# A minibinder at the sheet edge of a DUF1840 protein

The starting design is an 82-residue minibinder that lays its third strand alongside a strand of its target, a DUF1840 domain-containing protein from Burkholderiales.

Target sequence: MLYKFKSQADSDLFMNQGPAERILAIIGKPAGPQGIIEPGDMAQAIAKLEAAVAAEGQADPSTATAAEPAATAPGGAQPITLHQRAWPFIQLLKRSLEADKPIVWGV

Starting binder sequence: QNISDNTIFNIPGIYMMFYKEGGKYKFQILMPRSLRTKENLERVLEILDMMEEHVKGKDKEALRDVKEDKKEFERILKKVSQ

In silico complex, binder last:
């Protein structure tokens, strides 16, 4: 099952079920076929995701969440970091918060 | 370009990531609606074809997910091409 997160702030994010449900659990939203993240909840959601990224990256605390992930890895087998996996969702939240627009899925 | 187990594809303004985690393939696509041009959608579909071929015979769940995503982007491409 794919999650299709739709923001009225001009962005859609498509994710596999596993990664999507992990992110929703981190931000305290229930997994399911439908849902919404209201603008009023987005600052906390961003903070929770950024904290989770920082916790996973404690071996390199200088990489905590303030920066765009490193440029595209060449087409190699280089490991994908949690920051890279979470970055598109964090961008969706930040853009939606700035625009004061909800993120919805399943509808 | 050949695809590997961990690949990030960048089309200007669009973020596509394909990776293997715990023996399973995952992908993410962040796409602004304003960038749903015919050219961009065709490139996204080309990349999805590469993903499909890479996971075929390796991960049935990922194969199903890639095919589902291809159908969605094909639908969008038809609308833009009207």
């Amino acid at each position: 099952m794919l999650y299709k997160f739709k923001s009225q702030a001009d962005s859609d994010l498509f994710m596999n079920q596993g990664p999507a449900e992990r992110i929703l659990a981190i931000i305290g939203k229930p997994a399911g076929p439908q849902g919404i993240i209201e603008p009023g909840d987005m600052a906390q959601a961003i903070a929770k995701l950024e904290a989770a990224v920082a916790a996973e990256g404690q071996a390199d605390p200088s990489t905590a969440t303030a920066a765009e992930p490193a440029a595209t890895a060449p087409g190699g087998a280089q490991p994908i970091t949690l920051h890279q996996r979470a970055w598109p969702f964090i961008q969706l939240l930040k853009r939606s918060l700035e625009a004061d627009k909800p993120i919805v899925w399943g509808v | 370009q050949n695809i590997s187990d961990n690949t990030i594809f960048n089309i200007p303004g669009i973020y596509m990531m394909f990776y293997k985690e715990g023996g399973k393939y995952k992908f993410q696509i962040l796409m602004p609606r304003s960038l749903r041009t015919k050219e961009n959608l065709e490139r996204v579909l080309e990349i999805l074809d590469m993903m499909e071929e890479h996971v075929k015979g390796k991960d049935k769940e990922a194969l199903r997910d890639v095919k589902e995503d291809k159908k969605e982007f094909e639908r969008i491409l038809k609308k833009v091409s009207q």

Binder Ile29 and Met31 pair backbone to backbone with target Phe14 and Asp12. On one side of this seam, binder Tyr15, Met17 and Tyr19 cover a target patch formed by Ile80, Gln84, Arg85, Trp87 and Pro88. On the other, the binder's second helix meets target Leu2, Lys4 and Phe14. A binder loop adds salt bridges from Arg33 and Arg36 to target Asp12.

Every structure and binding outcome here comes from computational prediction, not measurement. Each design is built from and compared with the reference, the best design so far, which is initially the starting one.

## p.Phe9Asn/p.Met17Lys/p.Phe27Asn

These replacements are predicted to weaken binding greatly, leaving no reliable model of the complex. Binder Met17 normally lies against target Ile80, Gln84 and Arg85, and binder Phe27 against target Leu2 and Asn16. Lysine may be repelled by Arg85, while asparagine offers Leu2 little hydrophobic surface. Binder Phe9 has no lasting target contact but could support the fold.

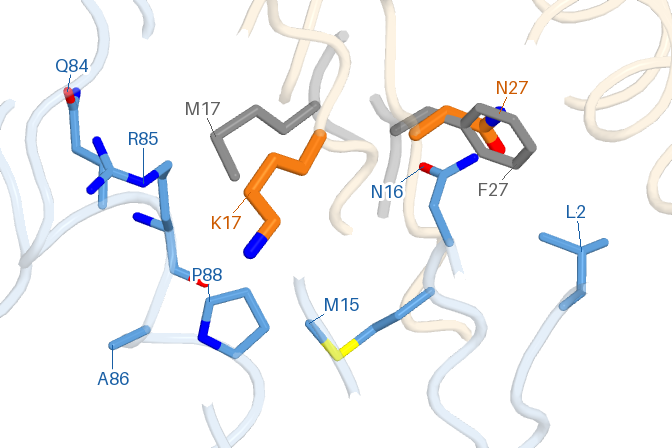
Binder p.Met17Lys and p.Phe27Asn are laid onto the reference pose, with old side chains gray, new ones orange and target residues, including Leu2, Asn16 and Arg85, blue. Here and below, any dashes link polar atoms that lie close in one sampled model; only those that persist from model to model count as bonds in the text.

## p.Ile29Leu/p.Arg36Tyr

Computed binding goes up with this pair, and the design becomes the reference. Binder Leu29 keeps both the backbone pairing and the packing with target Phe14, while binder Tyr36 hydrogen-bonds to target Asp12 in place of the salt bridge. Binder Ser34 releases target Asp10, but binder Arg33, Glu68 and Glu72 gain salt bridges to target Asp10, Lys4 and Lys6, respectively. The interface may settle better overall, though neither replacement can be credited alone.

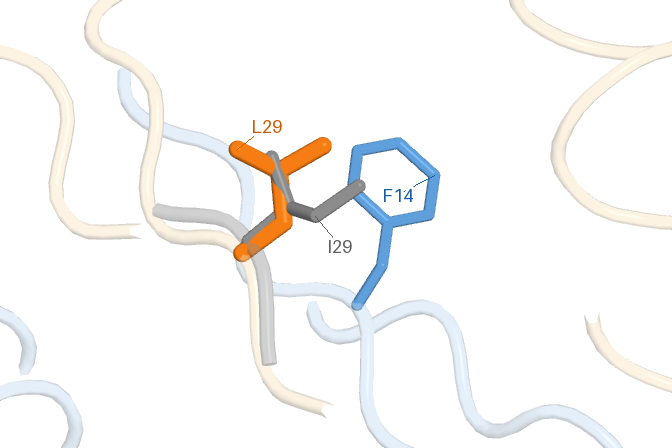
Binder p.Ile29Leu sits beside target Phe14.

## p.Tyr15Val/p.Met17Phe

Together these are expected to reduce affinity sharply, and the binder's placement becomes uncertain. In the reference, binder Tyr15 rests on target Trp87, and binder Met17 fits among target Ile80, Gln84, Arg85 and Pro88. Valine has less reach than tyrosine, and a rigid phenyl ring may not fit where methionine can bend.

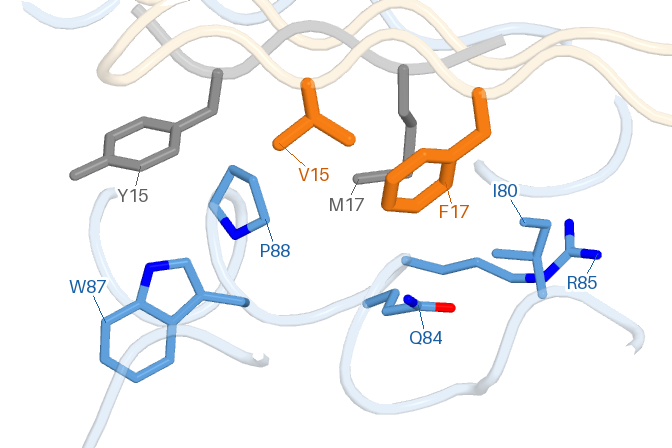
Binder p.Met17Phe and p.Tyr15Val appear with target Ile80, Gln84, Arg85, Trp87 and Pro88.

## p.Glu21Asn/p.Glu68Lys

Replacing these glutamates is expected to hurt binding badly, and no dependable complex emerges. Both form salt bridges in the reference, binder Glu21 with target Arg22 and binder Glu68 with target Lys4. Neutralizing one and reversing the other probably spoils the match to these basic patches.

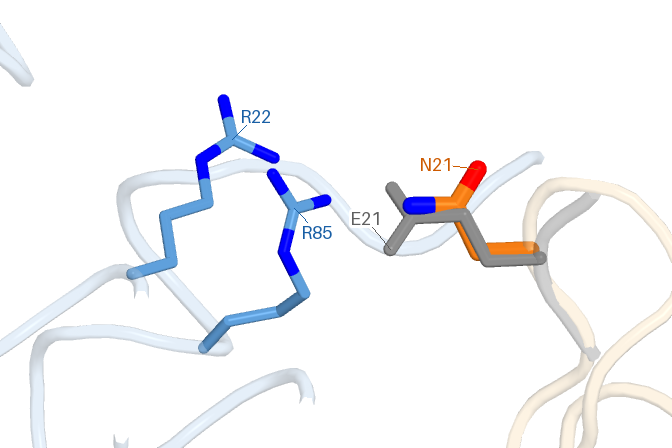
Binder p.Glu21Asn is overlaid on the reference pose near target Arg22 and Arg85.

## p.Tyr19Asp/p.Met31Gln

Computed binding goes down steeply with these replacements, and the position of the binder is unresolved. Binder Tyr19 covers target Ile80 and Arg85, which a short, charged aspartate probably cannot do. Binder Met31 holds target Asp12 through its backbone, so the contacts do not reveal what glutamine might cost.

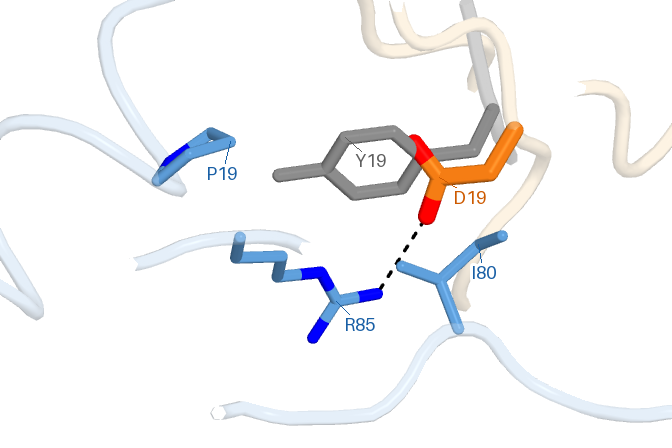
Binder p.Tyr19Asp is shown with target Pro19, Ile80 and Arg85.

## p.Ile8Val/p.Phe27Leu/p.Met31Ala

This set of smaller side chains is predicted to diminish binding. Binder Leu27 still hydrogen-bonds to target Asn16, but loses the backbone pairing with it and the packing against Asn16 and target Leu2. Binder Ala31 stays paired with target Asp12, and binder residue 8 moves from grazing target Ile80 and Gln84 to contacting target Ala71. The missing ring is a plausible cause, though it is not isolated.

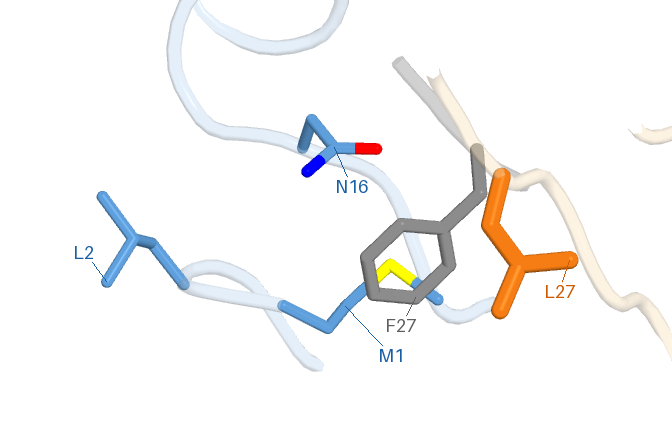
Binder p.Phe27Leu lies near target Met1, Leu2 and Asn16.

## p.Lys26His/p.Leu29Trp/p.Glu68Gln

The combination is expected to reduce affinity. Binder His26 and Trp29 keep their predecessors' contacts with target Pro19 and Phe14, respectively. Binder Gln68 stays against target Leu2 but cannot form the salt bridge to target Lys4, and the bridges to target Lys6 and Asp10 also disappear. Lost charge pairing may be responsible, perhaps compounded by tryptophan's bulk.

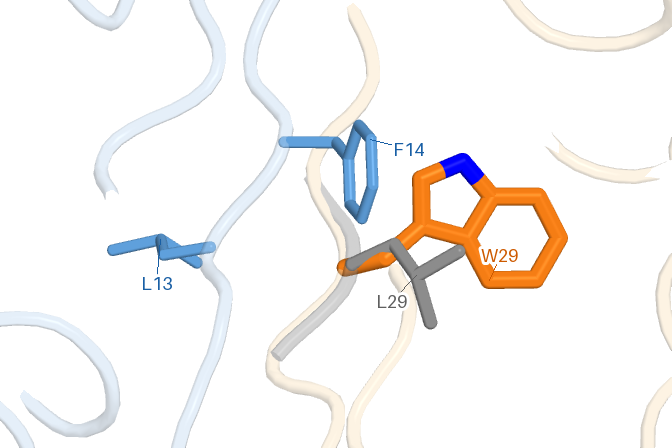
Binder p.Leu29Trp is drawn beside target Leu13 and Phe14.

## p.Gln28Arg/p.Arg75Glu

These changes are predicted to weaken binding severely, with no trustworthy bound arrangement. Binder Gln28 lies against target Met15 and Arg85 and hydrogen-bonds to the latter's backbone. Arginine there could bring both crowding and charge repulsion. Binder Arg75 makes no consistent target contact, so any effect of replacing it is probably indirect.

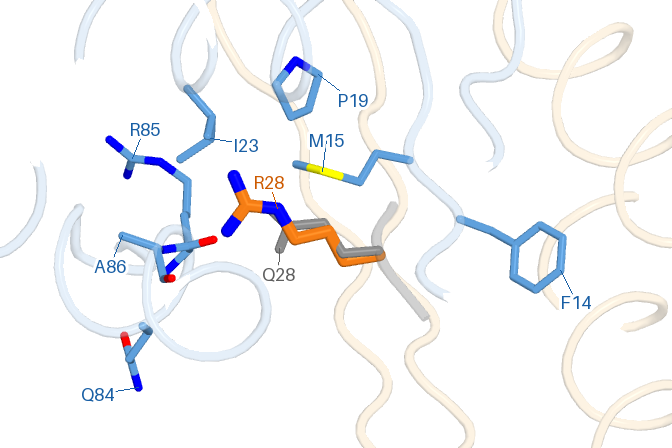
Binder p.Gln28Arg is placed on the reference pose among target Met15, Pro19 and Arg85.

## p.Leu29Val/p.Glu68Asp/p.Asp69Glu

Computed binding is essentially unchanged by these conservative replacements, and the reference stays. Binder Val29 preserves the pairing and packing with target Phe14, and binder Glu69 still meets target Leu2 and Phe14. The shorter binder Asp68 only brushes target Leu2 and Lys4 and loses its salt bridge. That bridge therefore seems dispensable, at least while the helix keeps its negative charge.

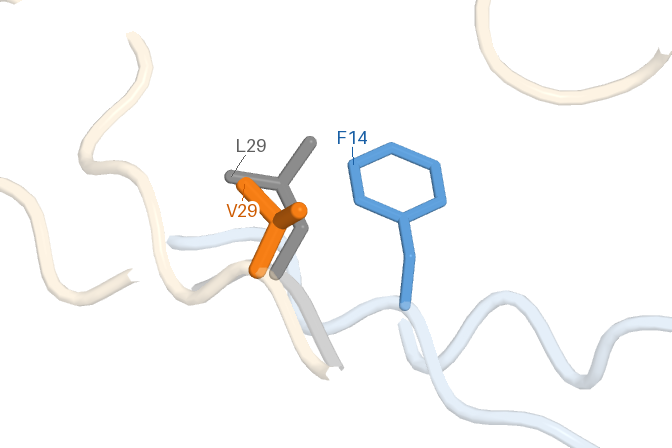
Binder p.Leu29Val is shown against target Phe14.

## p.Tyr15Val/p.Met17Phe/p.Gln28Ser

Predicted affinity holds about level with this set, which is not carried forward. Binder Val15 still reaches target Trp87, while binder Phe17 keeps target Gln84 and Pro88 but gives up Ile80 and Arg85. Binder Ser28 retains target Met15 and releases Arg85.

The same replacements at 15 and 17 are very costly with Gln28 present, so serine accounts for the recovery. A smaller residue on the neighbouring strand may make room for the phenyl ring.

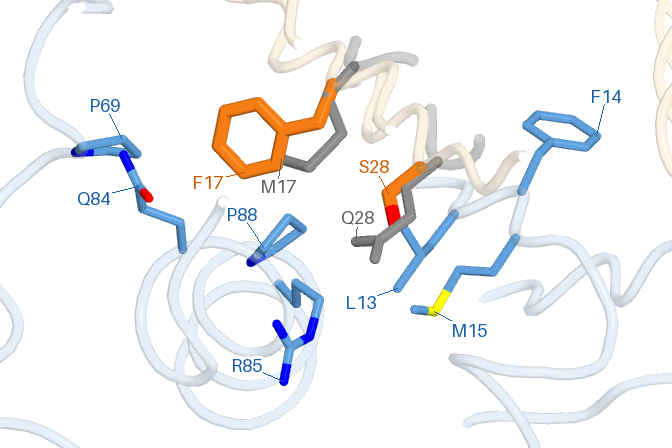
Binder p.Gln28Ser and p.Met17Phe appear with target Met15, Gln84, Arg85 and Pro88.

## p.Tyr15Trp/p.Phe27His/p.Gln28Tyr

These aromatic replacements are expected to hurt binding. Binder Trp15 adds target Pro69 and Pro88 to the Trp87 contact, and binder Tyr28 gains target Pro19 but loses the hydrogen bond to target Arg85. Binder His27 keeps target Leu2 while losing the packing and backbone pairing with target Asn16. Disturbing this end of the strand may outweigh the added surface.

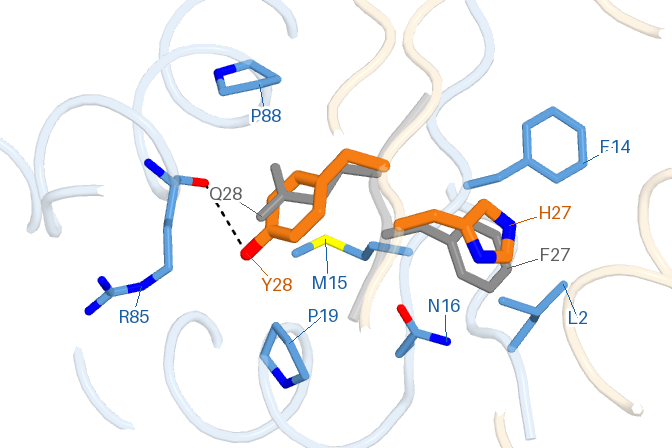
Binder p.Gln28Tyr and p.Phe27His are drawn with target Leu2, Met15, Asn16, Pro19 and Arg85.

## p.Thr7Val/p.Gln28Ala/p.Glu42Lys

This combination is predicted to boost binding, and it becomes the new reference. Binder Ala28 keeps target Met15 and lets go of target Arg85. Binder Tyr15 gains contact with target Pro69 and a hydrogen bond to the backbone of target Gln84, although binder Glu21 loses its bridge to target Arg22.

Binder residue 7 skims target Pro74 instead of Ile80, and binder residue 42 has no stable target contact before or after. Alanine may let the sheet settle closer to the target helix, but its share is not isolated.

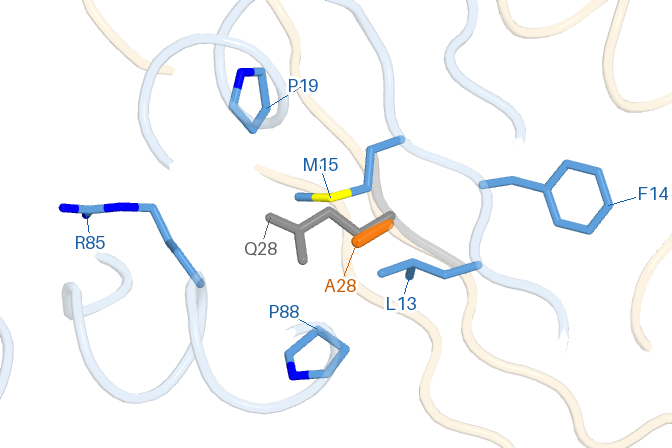
Binder p.Gln28Ala sits among target Met15, Pro19, Arg85 and Pro88.

## p.Ser4Ile/p.Tyr19Glu/p.Tyr36Trp

With these replacements, computed binding goes down a long way. Binder Glu19 keeps target Ile80 and trades ring packing against target Arg85 for a salt bridge. Binder Trp36 loses the hydrogen bond to target Asp12 and scarcely reaches it. Binder Ile4, like serine, only grazes the target loop around Gly75, though its neighbours gain backbone bonds there. The new polar contacts apparently do not make up for the tyrosines.

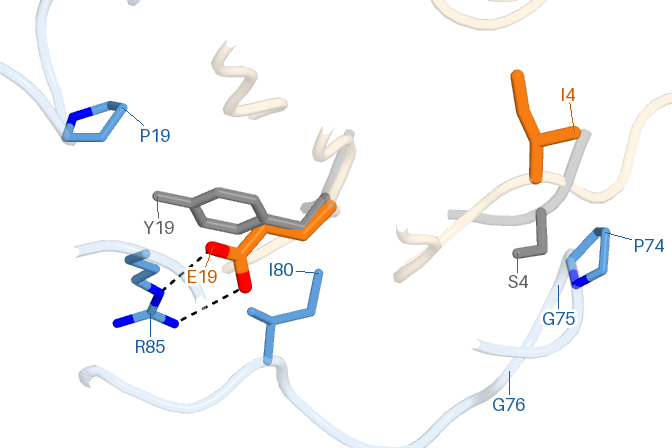
Binder p.Tyr19Glu and p.Ser4Ile are shown with target Pro74, Gly75, Ile80 and Arg85.

## p.Ser4Pro/p.Met17Arg

This pair is expected to reduce affinity greatly, and the binder cannot be placed reliably. Binder Met17 lies against target Gln84 and Arg85, so arginine would probably bring like charges together. Binder Ser4 makes only glancing contact with target Pro74 to Gly76, but proline could also distort the binder's loop.

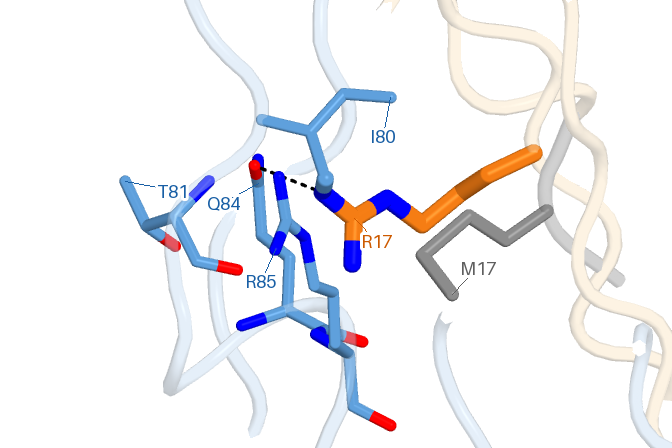
Binder p.Met17Arg appears beside target Ile80, Thr81, Gln84 and Arg85.

## p.Gly22Asp/p.Glu74Lys

These replacements leave computed binding about where it is and are not kept. Neither binder position engages the target consistently before or after, which probably explains why the altered charges are tolerated.

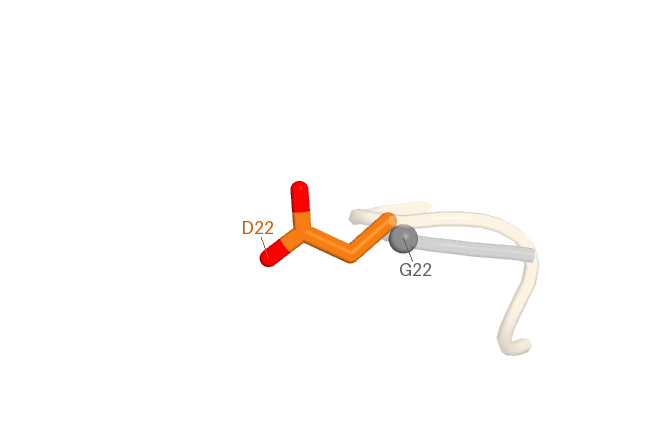
Binder p.Gly22Asp has no target residue close enough to be drawn.

## p.Ala28Gln/p.Leu29Ile/p.Tyr36Arg

Restoring these starting residues is predicted to diminish binding substantially. Binder Gln28 regains its hydrogen bond to target Arg85, binder Arg36 regains its salt bridge to target Asp12, and binder Ile29 stays paired with target Phe14. Binder Glu68 loses packing against target Lys4, but the contacts hardly explain so large a drop. Since binder Val7 and Lys42 remain, the result shows that Ala28, Leu29 and Tyr36 matter as a group.

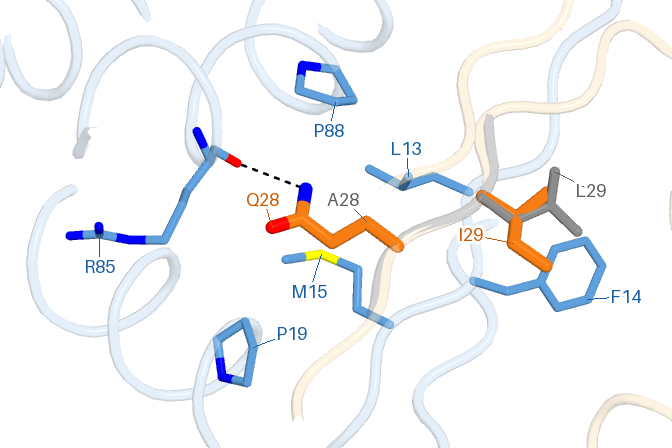
Binder p.Ala28Gln and p.Leu29Ile are drawn with target Phe14, Met15 and Arg85.

## p.Met17Arg/p.Lys67Arg

Introducing these arginines is expected to hurt binding severely, and no convincing complex results. The replacement at binder position 67 is conservative and removes no regular target contact. Suspicion falls on the loss of binder Met17 beside target Gln84 and Arg85, since every design with a positive charge there fares similarly, although always alongside other changes.

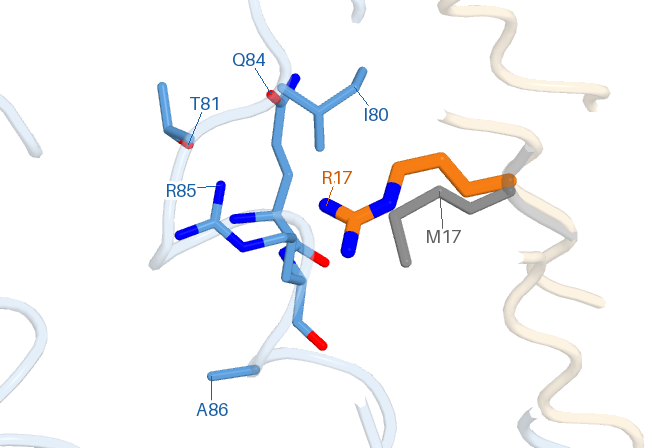
Binder p.Met17Arg is superimposed on the reference pose near target Ile80, Gln84 and Arg85.

## The best design: p.Thr7Val/p.Gln28Ala/p.Ile29Leu/p.Arg36Tyr/p.Glu42Lys

Together, the retained replacements are predicted to strengthen binding greatly over the start, and the interface is modelled with confidence.

Final binder sequence: QNISDNVIFNIPGIYMMFYKEGGKYKFALLMPRSLYTKENLKRVLEILDMMEEHVKGKDKEALRDVKEDKKEFERILKKVSQ

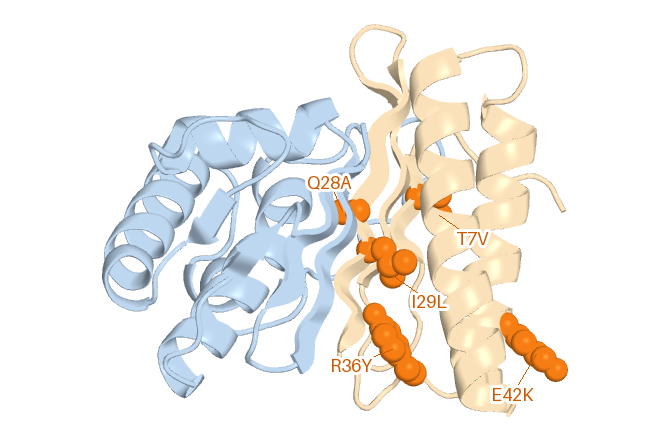
The whole final complex shows the target in pale blue and the binder in pale orange, with side chains that differ from the start as orange spheres.

## What this target wants from a binder

The predictions favor a continuous strand pairing, with binder residues 27, 29, 31 and 33 bonded to the backbones of target Asn16, Phe14, Asp12 and Asp10. Along it, they favor phenylalanine at 27 over target Leu2, a small residue such as alanine at 28 against target Met15, and leucine, or possibly valine, at 29 against target Phe14. Binder Arg33 and Tyr36 suit the target's acidic Asp10 and Asp12.

Across the target's Ile80 to Pro88 patch, the preferred binder residues are large and uncharged: Tyr15, a flexible Met17 and Tyr19. Acidic binder residues at 21, 68 and 72 complement target Arg85, Lys4 and Lys6.

The models argue against positive charge at binder positions 17, 28 or 68, an acid at 19, and giving up Phe27. Valine at 15 with phenylalanine at 17 is tolerated only when residue 28 shrinks too. Most of these preferences are inferred from combined replacements, so neighbouring side chains are best chosen together.